# Designing a minibinder against ribosome-binding factor A

The target is bacterial ribosome-binding factor A, which helps the small ribosomal subunit mature.

Target sequence: MSRSARVGDLLIEELSDLLLREIKDPRIGFVTITEAEVSDDLRHARVYVVTHETGEERQRTLEGLQSARSYLRAALGRRLRLRYIPELTFCIDETLERGLRIHEILKSLETGEKLDGQGS

Starting design, a 93-residue minibinder: SRELAERIKRVLRRFIESGGRDEALRQRLIRLSRELIRRQKAPGIEFRFILKSGRPLLVQINEQQIEGFLSFVKKHASQLTIITVRPVLPYNQ

Predicted starting complex, target first:
């Protein structure tokens, strides 16, 4: 497992806990973290989330998450023994909405299958 | 307690098996989940699932997220297998 993958796993666990215990932003509805992609230099992380929300509720949840980034990064610095805590960006995980993981599909097949969200 | 968490797990499994369509089970899950949080003075509940793909999924919710969580379960019911349900313990437990 690469260093970036190990940091990604740590981020999922710690961010999930921080969102539950420490974030009280009323814009944030139900959301859960499915994946964290950390850059090779460990300076940036794309954090994928899922929610049942659509439209305005989804946008408010994303806005709440984005507004919490500095607080979350500081809190991660207190929990993790990393030289540098990655900068966070929150994104919707459209792969789970289709019920598939891209890595698992690419492993079994070369091409011809597309893994993308519905147009919604 | 453990008995309440195990009951939530069993009812949640039935809710998932119904495709998330059984409204009586949904309402029962709301009541049981609120009771677990209050009796344990817990910040929330932890659910661990296995996805159809074989990957684990960790979900943690507070009381205000219970209904949204159940809507999420309904949306993805065909992909979820519940493994554990536990209250999230306070920091100074």
């Amino acid at each position: 497992m690469s260093r970036s993958a190990r940091v990604g796993d740590l981020l999922i666990e710690e961010l999930s806990d921080l969102l539950l215990r420490e974030i009280k932003d009323p814009r944030i509805g139900f959301v859960t973290i499915t994946e964290a992609e950390v850059s090779d230099d460990l300076r940036h992380a794309r954090v994928y989330v899922v929610t049942h929300e659509t439209g305005e509720e989804r946008q408010r949840t994303l806005e709440g998450l984005q507004s919490a980034r500095s607080y979350l990064r500081a809190a991660l610095g207190r929990r993790l023994r990393l030289r540098y805590i990655p900068e966070l960006t929150f994104c919707i995980d459209e792969t789970l909405e289709r019920g598939l993981r891209i890595h698992e599909i690419l492993k079994s097949l070369e091409t011809g299958e597309k893994l993308d969200g519905q147009g919604s | 307690s453990r008995e309440l968490a195990e009951r939530i797990k069993r009812v949640l499994r039935r809710f998932i098996e119904s495709g998330g369509r059984d409204e009586a089970l949904r309402q029962r899950l709301i009541r049981l989940s609120r009771e677990l949080i209050r009796r344990q003075k817990a910040p929330g509940i932890e659910f661990r699932f296995i996805l159809k793909s074989g990957r684990p999924l960790l979900v943690q919710i507070n009381e205000q997220q219970i209904e949204g969580f159940l809507s999420f379960v309904k949306k993805h019911a065909s992909q979820l297998t519940i493994i554990t349900v536990r209250p999230v313990l306070p920091y100074n437990q």

The binder's second strand lies against the target, with a backbone hydrogen bond from Leu58 to target Thr32. Binder Val59, Ile61, Phe69 and Phe72 gather around target Phe30, and Phe72, in the third helix, also reaches target Val50 and Leu96. Binder Gln60, Val88, Leu89 and Tyr91 meet the target helix carrying Leu20 and Arg21.

All structures and outcomes here are computed, and none has been tested experimentally. Each trial makes replacements in the baseline, the best design so far.

## Trial 1

What follows from changing arginine 55 to proline in the binder's second strand?

Prediction: The replacement is predicted to be harmful. Neither residue holds a steady target contact, and binder Gln79 even gains packing on target Leu100 and His103, so the contacts do not explain the result. Proline lacks a backbone NH and may disturb the strand.

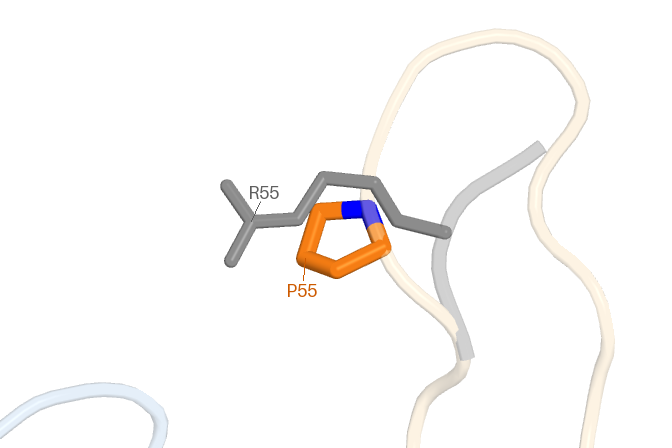
Arginine 55 to proline, with the old binder laid onto the new pose and no target residue near enough to draw; close-ups show old side chains gray, new ones orange and target residues blue. These views use one predicted model apiece and draw its polar contacts as dashes; a bond that most other predictions lack is treated as absent in the text.

## Trial 2

How does the binder fare with leucine 58 to isoleucine in the second strand and proline 90 to alanine in a loop?

Prediction: Predicted affinity decreases. Position 58 keeps its backbone hydrogen bond to target Thr32, and position 90 still only grazes target Arg21. Altered side-chain shape or a looser loop could be responsible, but the contacts cannot say which.

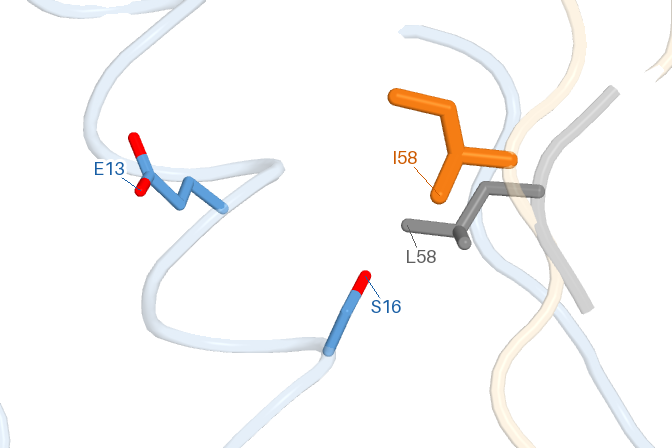
Leucine 58 to isoleucine, beside target Glu13 and Ser16.

## Trial 3

What happens with arginine 48 to tyrosine in the first strand and phenylalanine 72 to histidine in the third helix?

Prediction: The pair is predicted to be severely damaging, and the binder cannot be placed reliably. In the baseline, Arg48 brushes target Glu13, while Phe72 rests on target Phe30, Val50 and Leu96. Polar histidine may suit that greasy patch poorly, though the lost charge at 48 could also matter.

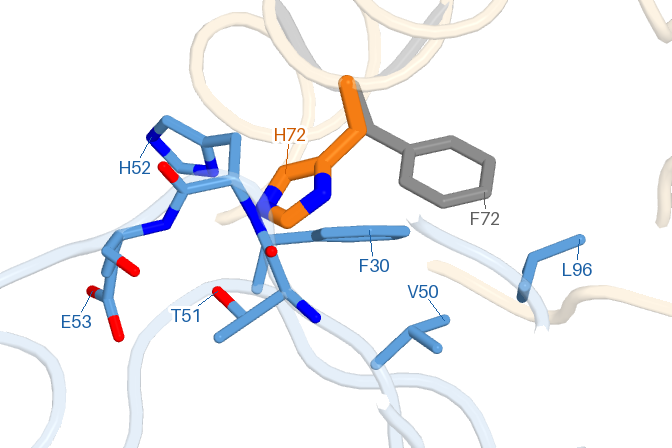
Phenylalanine 72 to histidine, laid onto the baseline pose near target Phe30, Val50, His52 and Leu96.

## Trial 4

What is the effect of leucine 51 to histidine in the first strand with glutamine 65 to tyrosine in the third helix?

Prediction: The calculation disfavors the combination. His51 packs on target Leu96, as leucine did. Tyr65 moves glutamine's hydrogen bond from the backbone of target Gly29 to that of Ile28, and lies against Gly29 and Phe30. Binder Arg55 gains a salt bridge to target Asp93, and binder Phe72 reaches target Thr51. These gains leave the decline unexplained, although a polar ring beside Leu96 may carry a cost.

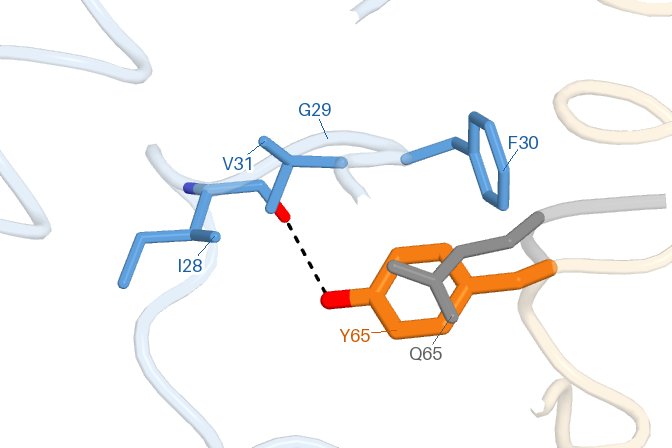
Glutamine 65 to tyrosine, beside target Ile28, Gly29, Phe30 and Val31.

## Trial 5

How does the third helix respond to glutamine 65 to phenylalanine plus phenylalanine 72 to leucine?

Prediction: These replacements are predicted to impair binding greatly, leaving no dependable pose. Phenylalanine cannot make Gln65's hydrogen bond to target Gly29, and leucine may be too small to span target Phe30, Val50 and Leu96. Either could contribute.

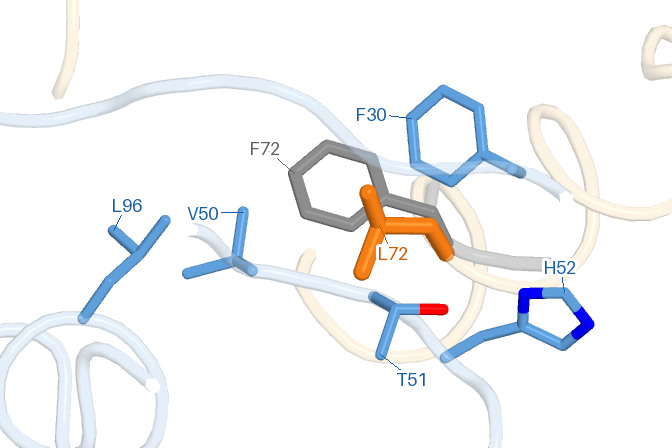
Phenylalanine 72 to leucine, laid onto the baseline pose near target Phe30, Val50 and Leu96.

## Trial 6

What does valine 88 to threonine do in the third strand?

Prediction: It is predicted to impair binding. Threonine still touches target Leu20, but binder Tyr91 stops packing on target Arg21. The side chains have similar shapes, so the likely cost is a hydroxyl where a methyl faced leucine.

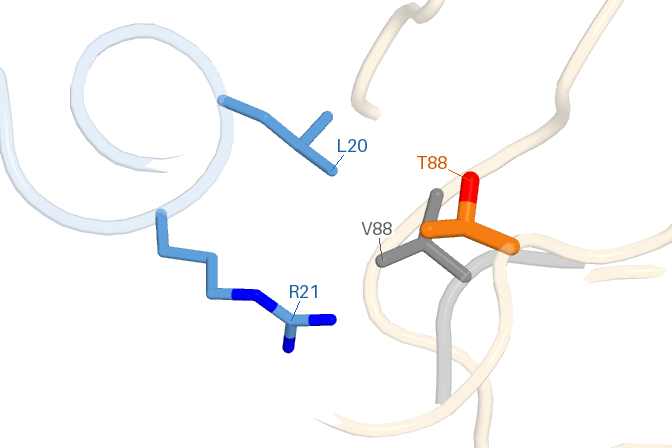
Valine 88 to threonine, beside target Leu20 and Arg21.

## Trial 7

What comes of arginine 48 to lysine in the first strand?

Prediction: Predicted affinity decreases. Arginine lightly touches target Glu13, whereas lysine makes no lasting contact. Both are positive, so arginine's longer reach and broader hydrogen-bonding group may be what counts.

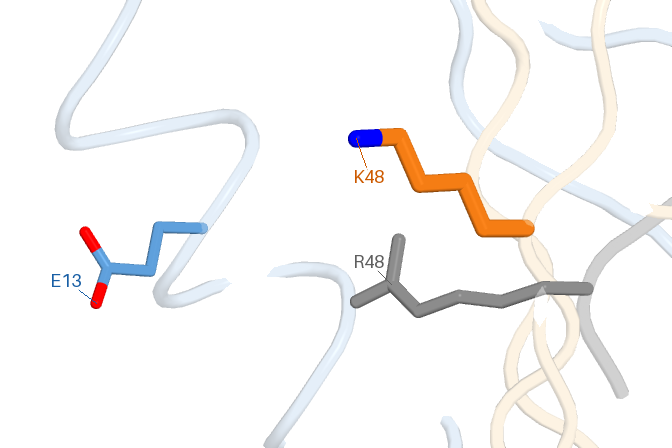
Arginine 48 to lysine, near target Glu13.

## Trial 8

What results from glycine 68 to phenylalanine in the third helix and leucine 89 to serine in a loop?

Prediction: The calculation strongly disfavors this variant. Phe68 trades glycine's backbone hydrogen bond to target His52 for packing on Gly29, Phe30 and His52, while Ser89 keeps the backbone bond to target Arg21. Binder Val59 leaves target Thr32 and binder Ser71 leaves target His52, as new contacts form with target Asp93, Leu100 and His103. The ring may be rearranging the interface, but serine's share is unknown.

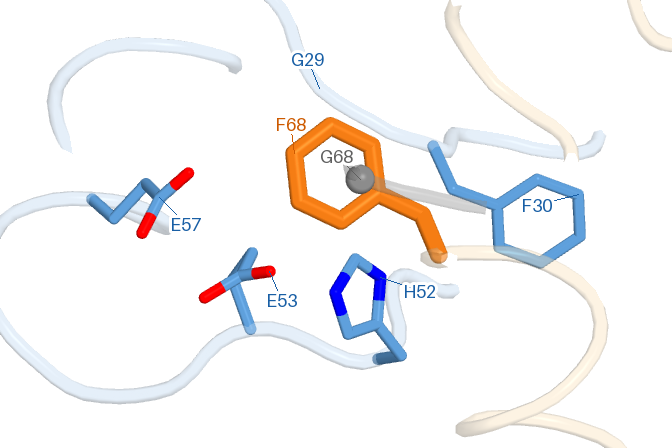
Glycine 68 to phenylalanine, near target Gly29, Phe30 and His52.

## Trial 9

How do phenylalanine 72 to tyrosine in the third helix and tyrosine 91 to valine in a loop affect the design?

Prediction: Together they are predicted to be highly damaging, and the binder's placement becomes uncertain. Tyr72 would bring a hydroxyl to the nonpolar patch of target Phe30, Val50 and Leu96. Val91 cannot reproduce tyrosine's hydrogen bonds to target Glu22 and Arg79, and may not reach Arg21. The two effects cannot be separated.

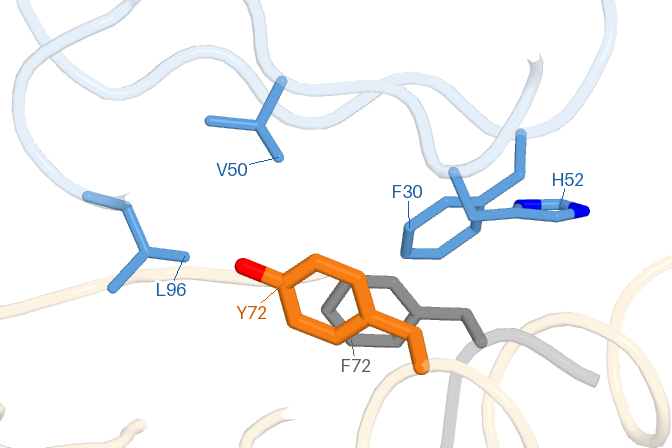
Phenylalanine 72 to tyrosine, near target Phe30, Val50, His52 and Leu96.

## Trial 10

What happens with serine 71 to valine in the third helix and leucine 89 to isoleucine in a loop?

Prediction: The pair is predicted to be harmful. Val71 rests on target His52, as serine did, but Ile89 loses the backbone hydrogen bond to target Arg21. That loss may contribute, as may valine's poor suitability for a helix.

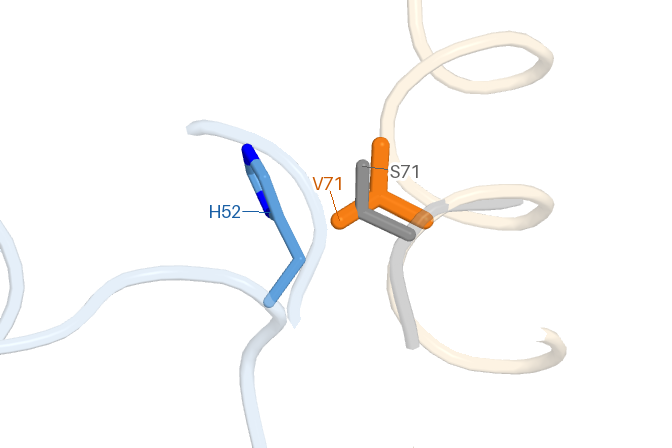
Serine 71 to valine, beside target His52.

## Trial 11

What follows from glutamine 60 to leucine in the second strand and tyrosine 91 to leucine in a loop?

Prediction: The pair is predicted to improve binding and becomes the baseline. Gln60 packed on target Leu20, and Leu60 extends this to Ser16 and Asp17. Leu91 stays against target Arg21 but gives up the hydrogen bonds to Glu22 and Arg79, which therefore seem dispensable here. Better nonpolar coverage of the target helix is a plausible cause, though neither replacement is tested alone.

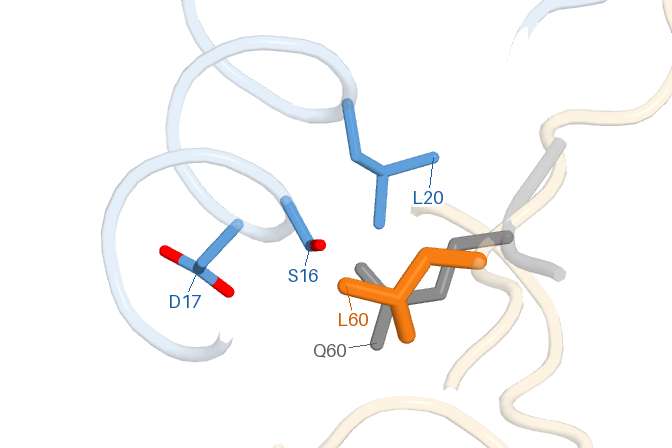
Glutamine 60 to leucine, beside target Ser16, Asp17 and Leu20.

## Trial 12

What is the effect of leucine 58 to phenylalanine in the second strand?

Prediction: Predicted affinity decreases sharply. In the current baseline, Leu58 packs on target Glu13 and hydrogen-bonds through its backbone to Thr32. Phe58 does neither, only skimming Thr32 and Ile33, and binder Arg48 loses the baseline's salt bridge to Glu13. The ring probably fits poorly and pushes the strand away.

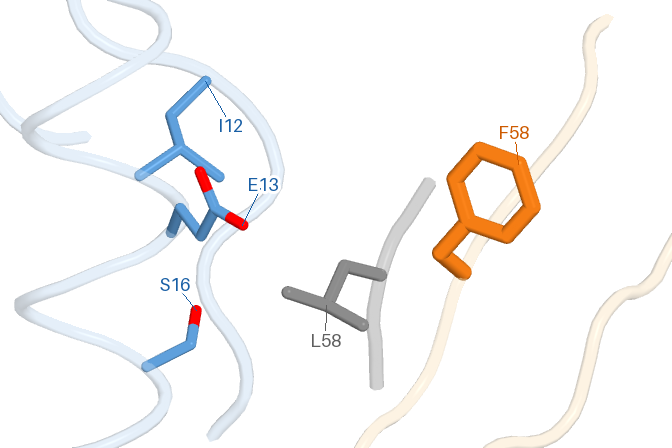
Leucine 58 to phenylalanine, near target Ile12, Glu13 and Ser16.

## Trial 13

How does the design fare with glycine 68 to glutamine in the third helix?

Prediction: The replacement is predicted to be tolerated, with little net change, and the baseline stays. Glycine only grazes target Phe30 and His52 in this baseline, while glutamine packs on Phe30. Binder Leu57 and Phe72 gain contact with target Thr32 and Leu96, respectively. However, the hydrogen bonds to target Thr32 and Gly29 disappear, as does binder Ser71's contact with His52. Gains and losses appear to cancel.

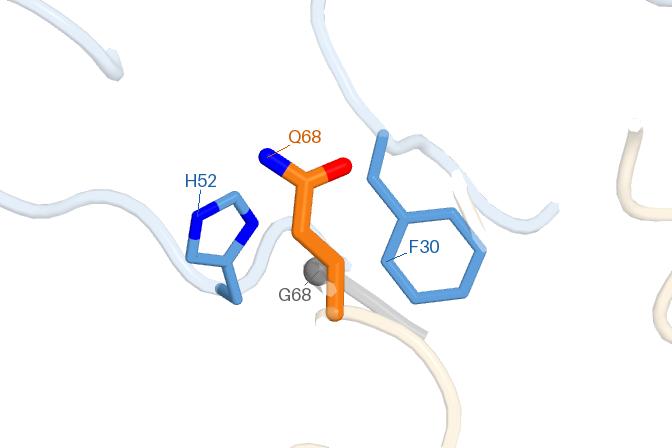
Glycine 68 to glutamine, beside target Phe30 and His52.

## Trial 14

What does proline 43 to glutamate do in the first strand?

Prediction: It is predicted to be advantageous and is carried into the baseline. Proline packed on target Leu20, whereas glutamate forms a salt bridge with neighboring Arg21. Binder Phe72 also gains packing on target Leu96. Pairing with the positive arginine likely outweighs the lost nonpolar contact.

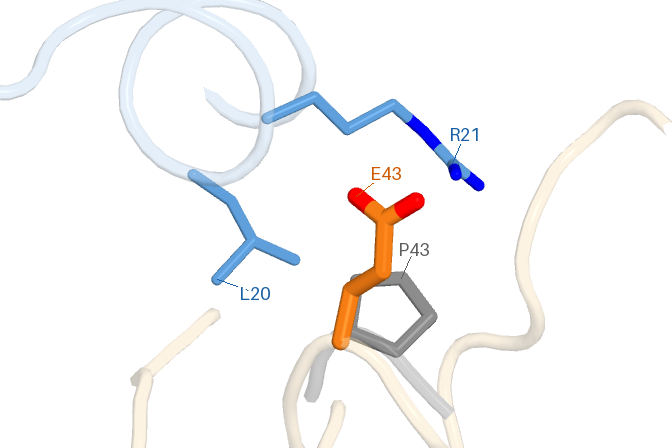
Proline 43 to glutamate, beside target Leu20 and Arg21.

## Trial 15

What comes of glycine 68 to phenylalanine alone in the third helix?

Prediction: The calculation strongly disfavors it. The ring packs on target Phe30 and His52 in place of this baseline's backbone hydrogen bond to His52. The pose shifts, taking binder Leu58 off target Glu13 and binder Val59 off target Thr32. Since flexible glutamine is tolerated, the trouble is probably rigid bulk, which may also explain trial 8.

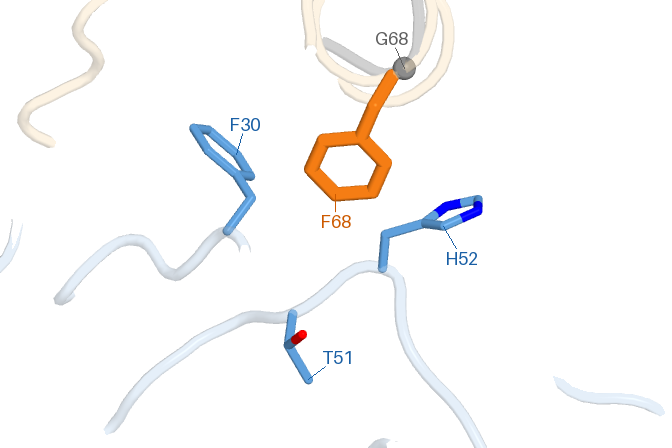
Glycine 68 to phenylalanine, with the old binder laid onto the new pose near target Phe30, Thr51 and His52.

## Trial 16

What results from leucine 60 to phenylalanine in the second strand?

Prediction: The replacement is predicted to be very harmful. Phe60 retains leucine's contacts with target Ser16 and Leu20 and adds Asp17, while binder Glu43 gains packing on target Arg21. These contacts do not account for the drop; the ring may be too large to sit comfortably against the helix.

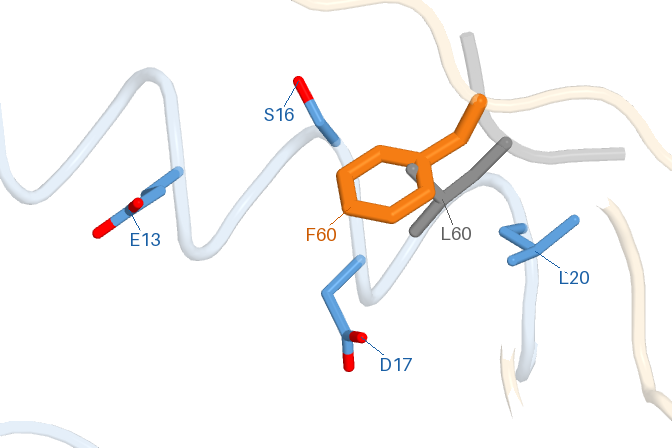
Leucine 60 to phenylalanine, near target Glu13, Ser16, Asp17 and Leu20.

## Trial 17

What happens with leucine 58 to valine in the second strand and leucine 89 to isoleucine in a loop?

Prediction: Predicted affinity decreases substantially. Both positions keep their backbone hydrogen bonds, to target Thr32 and Arg21 respectively, and binder Glu43 gains packing on Arg21. However, Val58 no longer touches target Glu13, and binder Arg48 loses its salt bridge there. Valine may be too short, though Ile89 could share the cost.

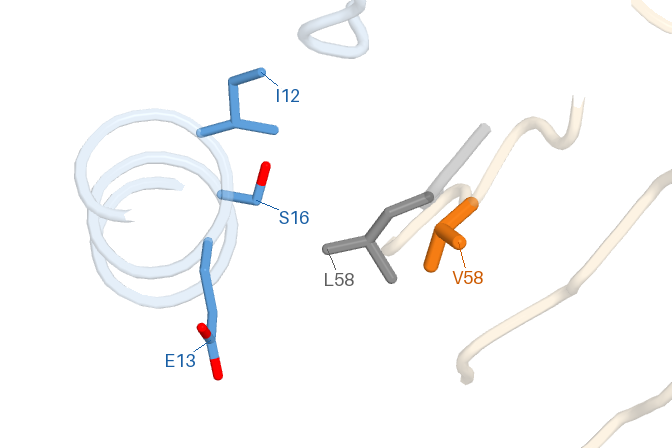
Leucine 58 to valine, near target Ile12, Glu13 and Ser16.

## The resulting design

The best design comes from trial 14 and carries proline 43 to glutamate, glutamine 60 to leucine and tyrosine 91 to leucine. The calculation strongly favors it over the start and models its interface confidently.

Final sequence: SRELAERIKRVLRRFIESGGRDEALRQRLIRLSRELIRRQKAEGIEFRFILKSGRPLLVLINEQQIEGFLSFVKKHASQLTIITVRPVLPLNQ

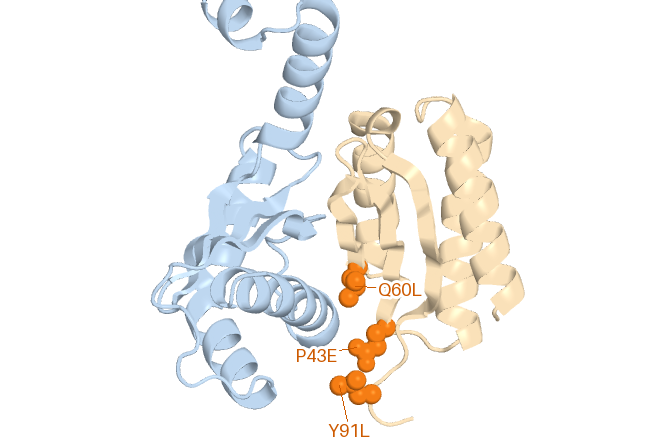
The final complex, with the target pale blue, the binder pale orange and side chains that differ from the start as orange spheres.

## What this target wants

The predictions favor nonpolar coverage of target Phe30 by binder Val59, Ile61, Phe69 and Phe72, with Phe72 also reaching Val50 and Leu96. Every variant that changes position 72 is strongly disfavored, although each includes a second replacement. Binder position 68 accepts glycine or glutamine, but a phenylalanine ring is best avoided.

Along the binder's second strand, the predictions favor leucine at 58, whose backbone bonds to target Thr32, and leucine at 60, against target Ser16 and Leu20. Phenylalanine is strongly disfavored at both, and variants with isoleucine or valine at 58 also fall behind. Valine suits binder position 88 better than polar threonine beside target Leu20.

Complementary charges complete the modelled interface: binder Glu43 pairs with target Arg21, and binder Arg48, preferred to lysine, pairs with target Glu13. Binder Leu89 and Leu91 also hold Arg21, through a backbone bond and packing respectively. Overall, the predictions favor well-fitted side chains and matched charges, and disfavor proline at binder position 55 and rings that add contacts at the expense of fit.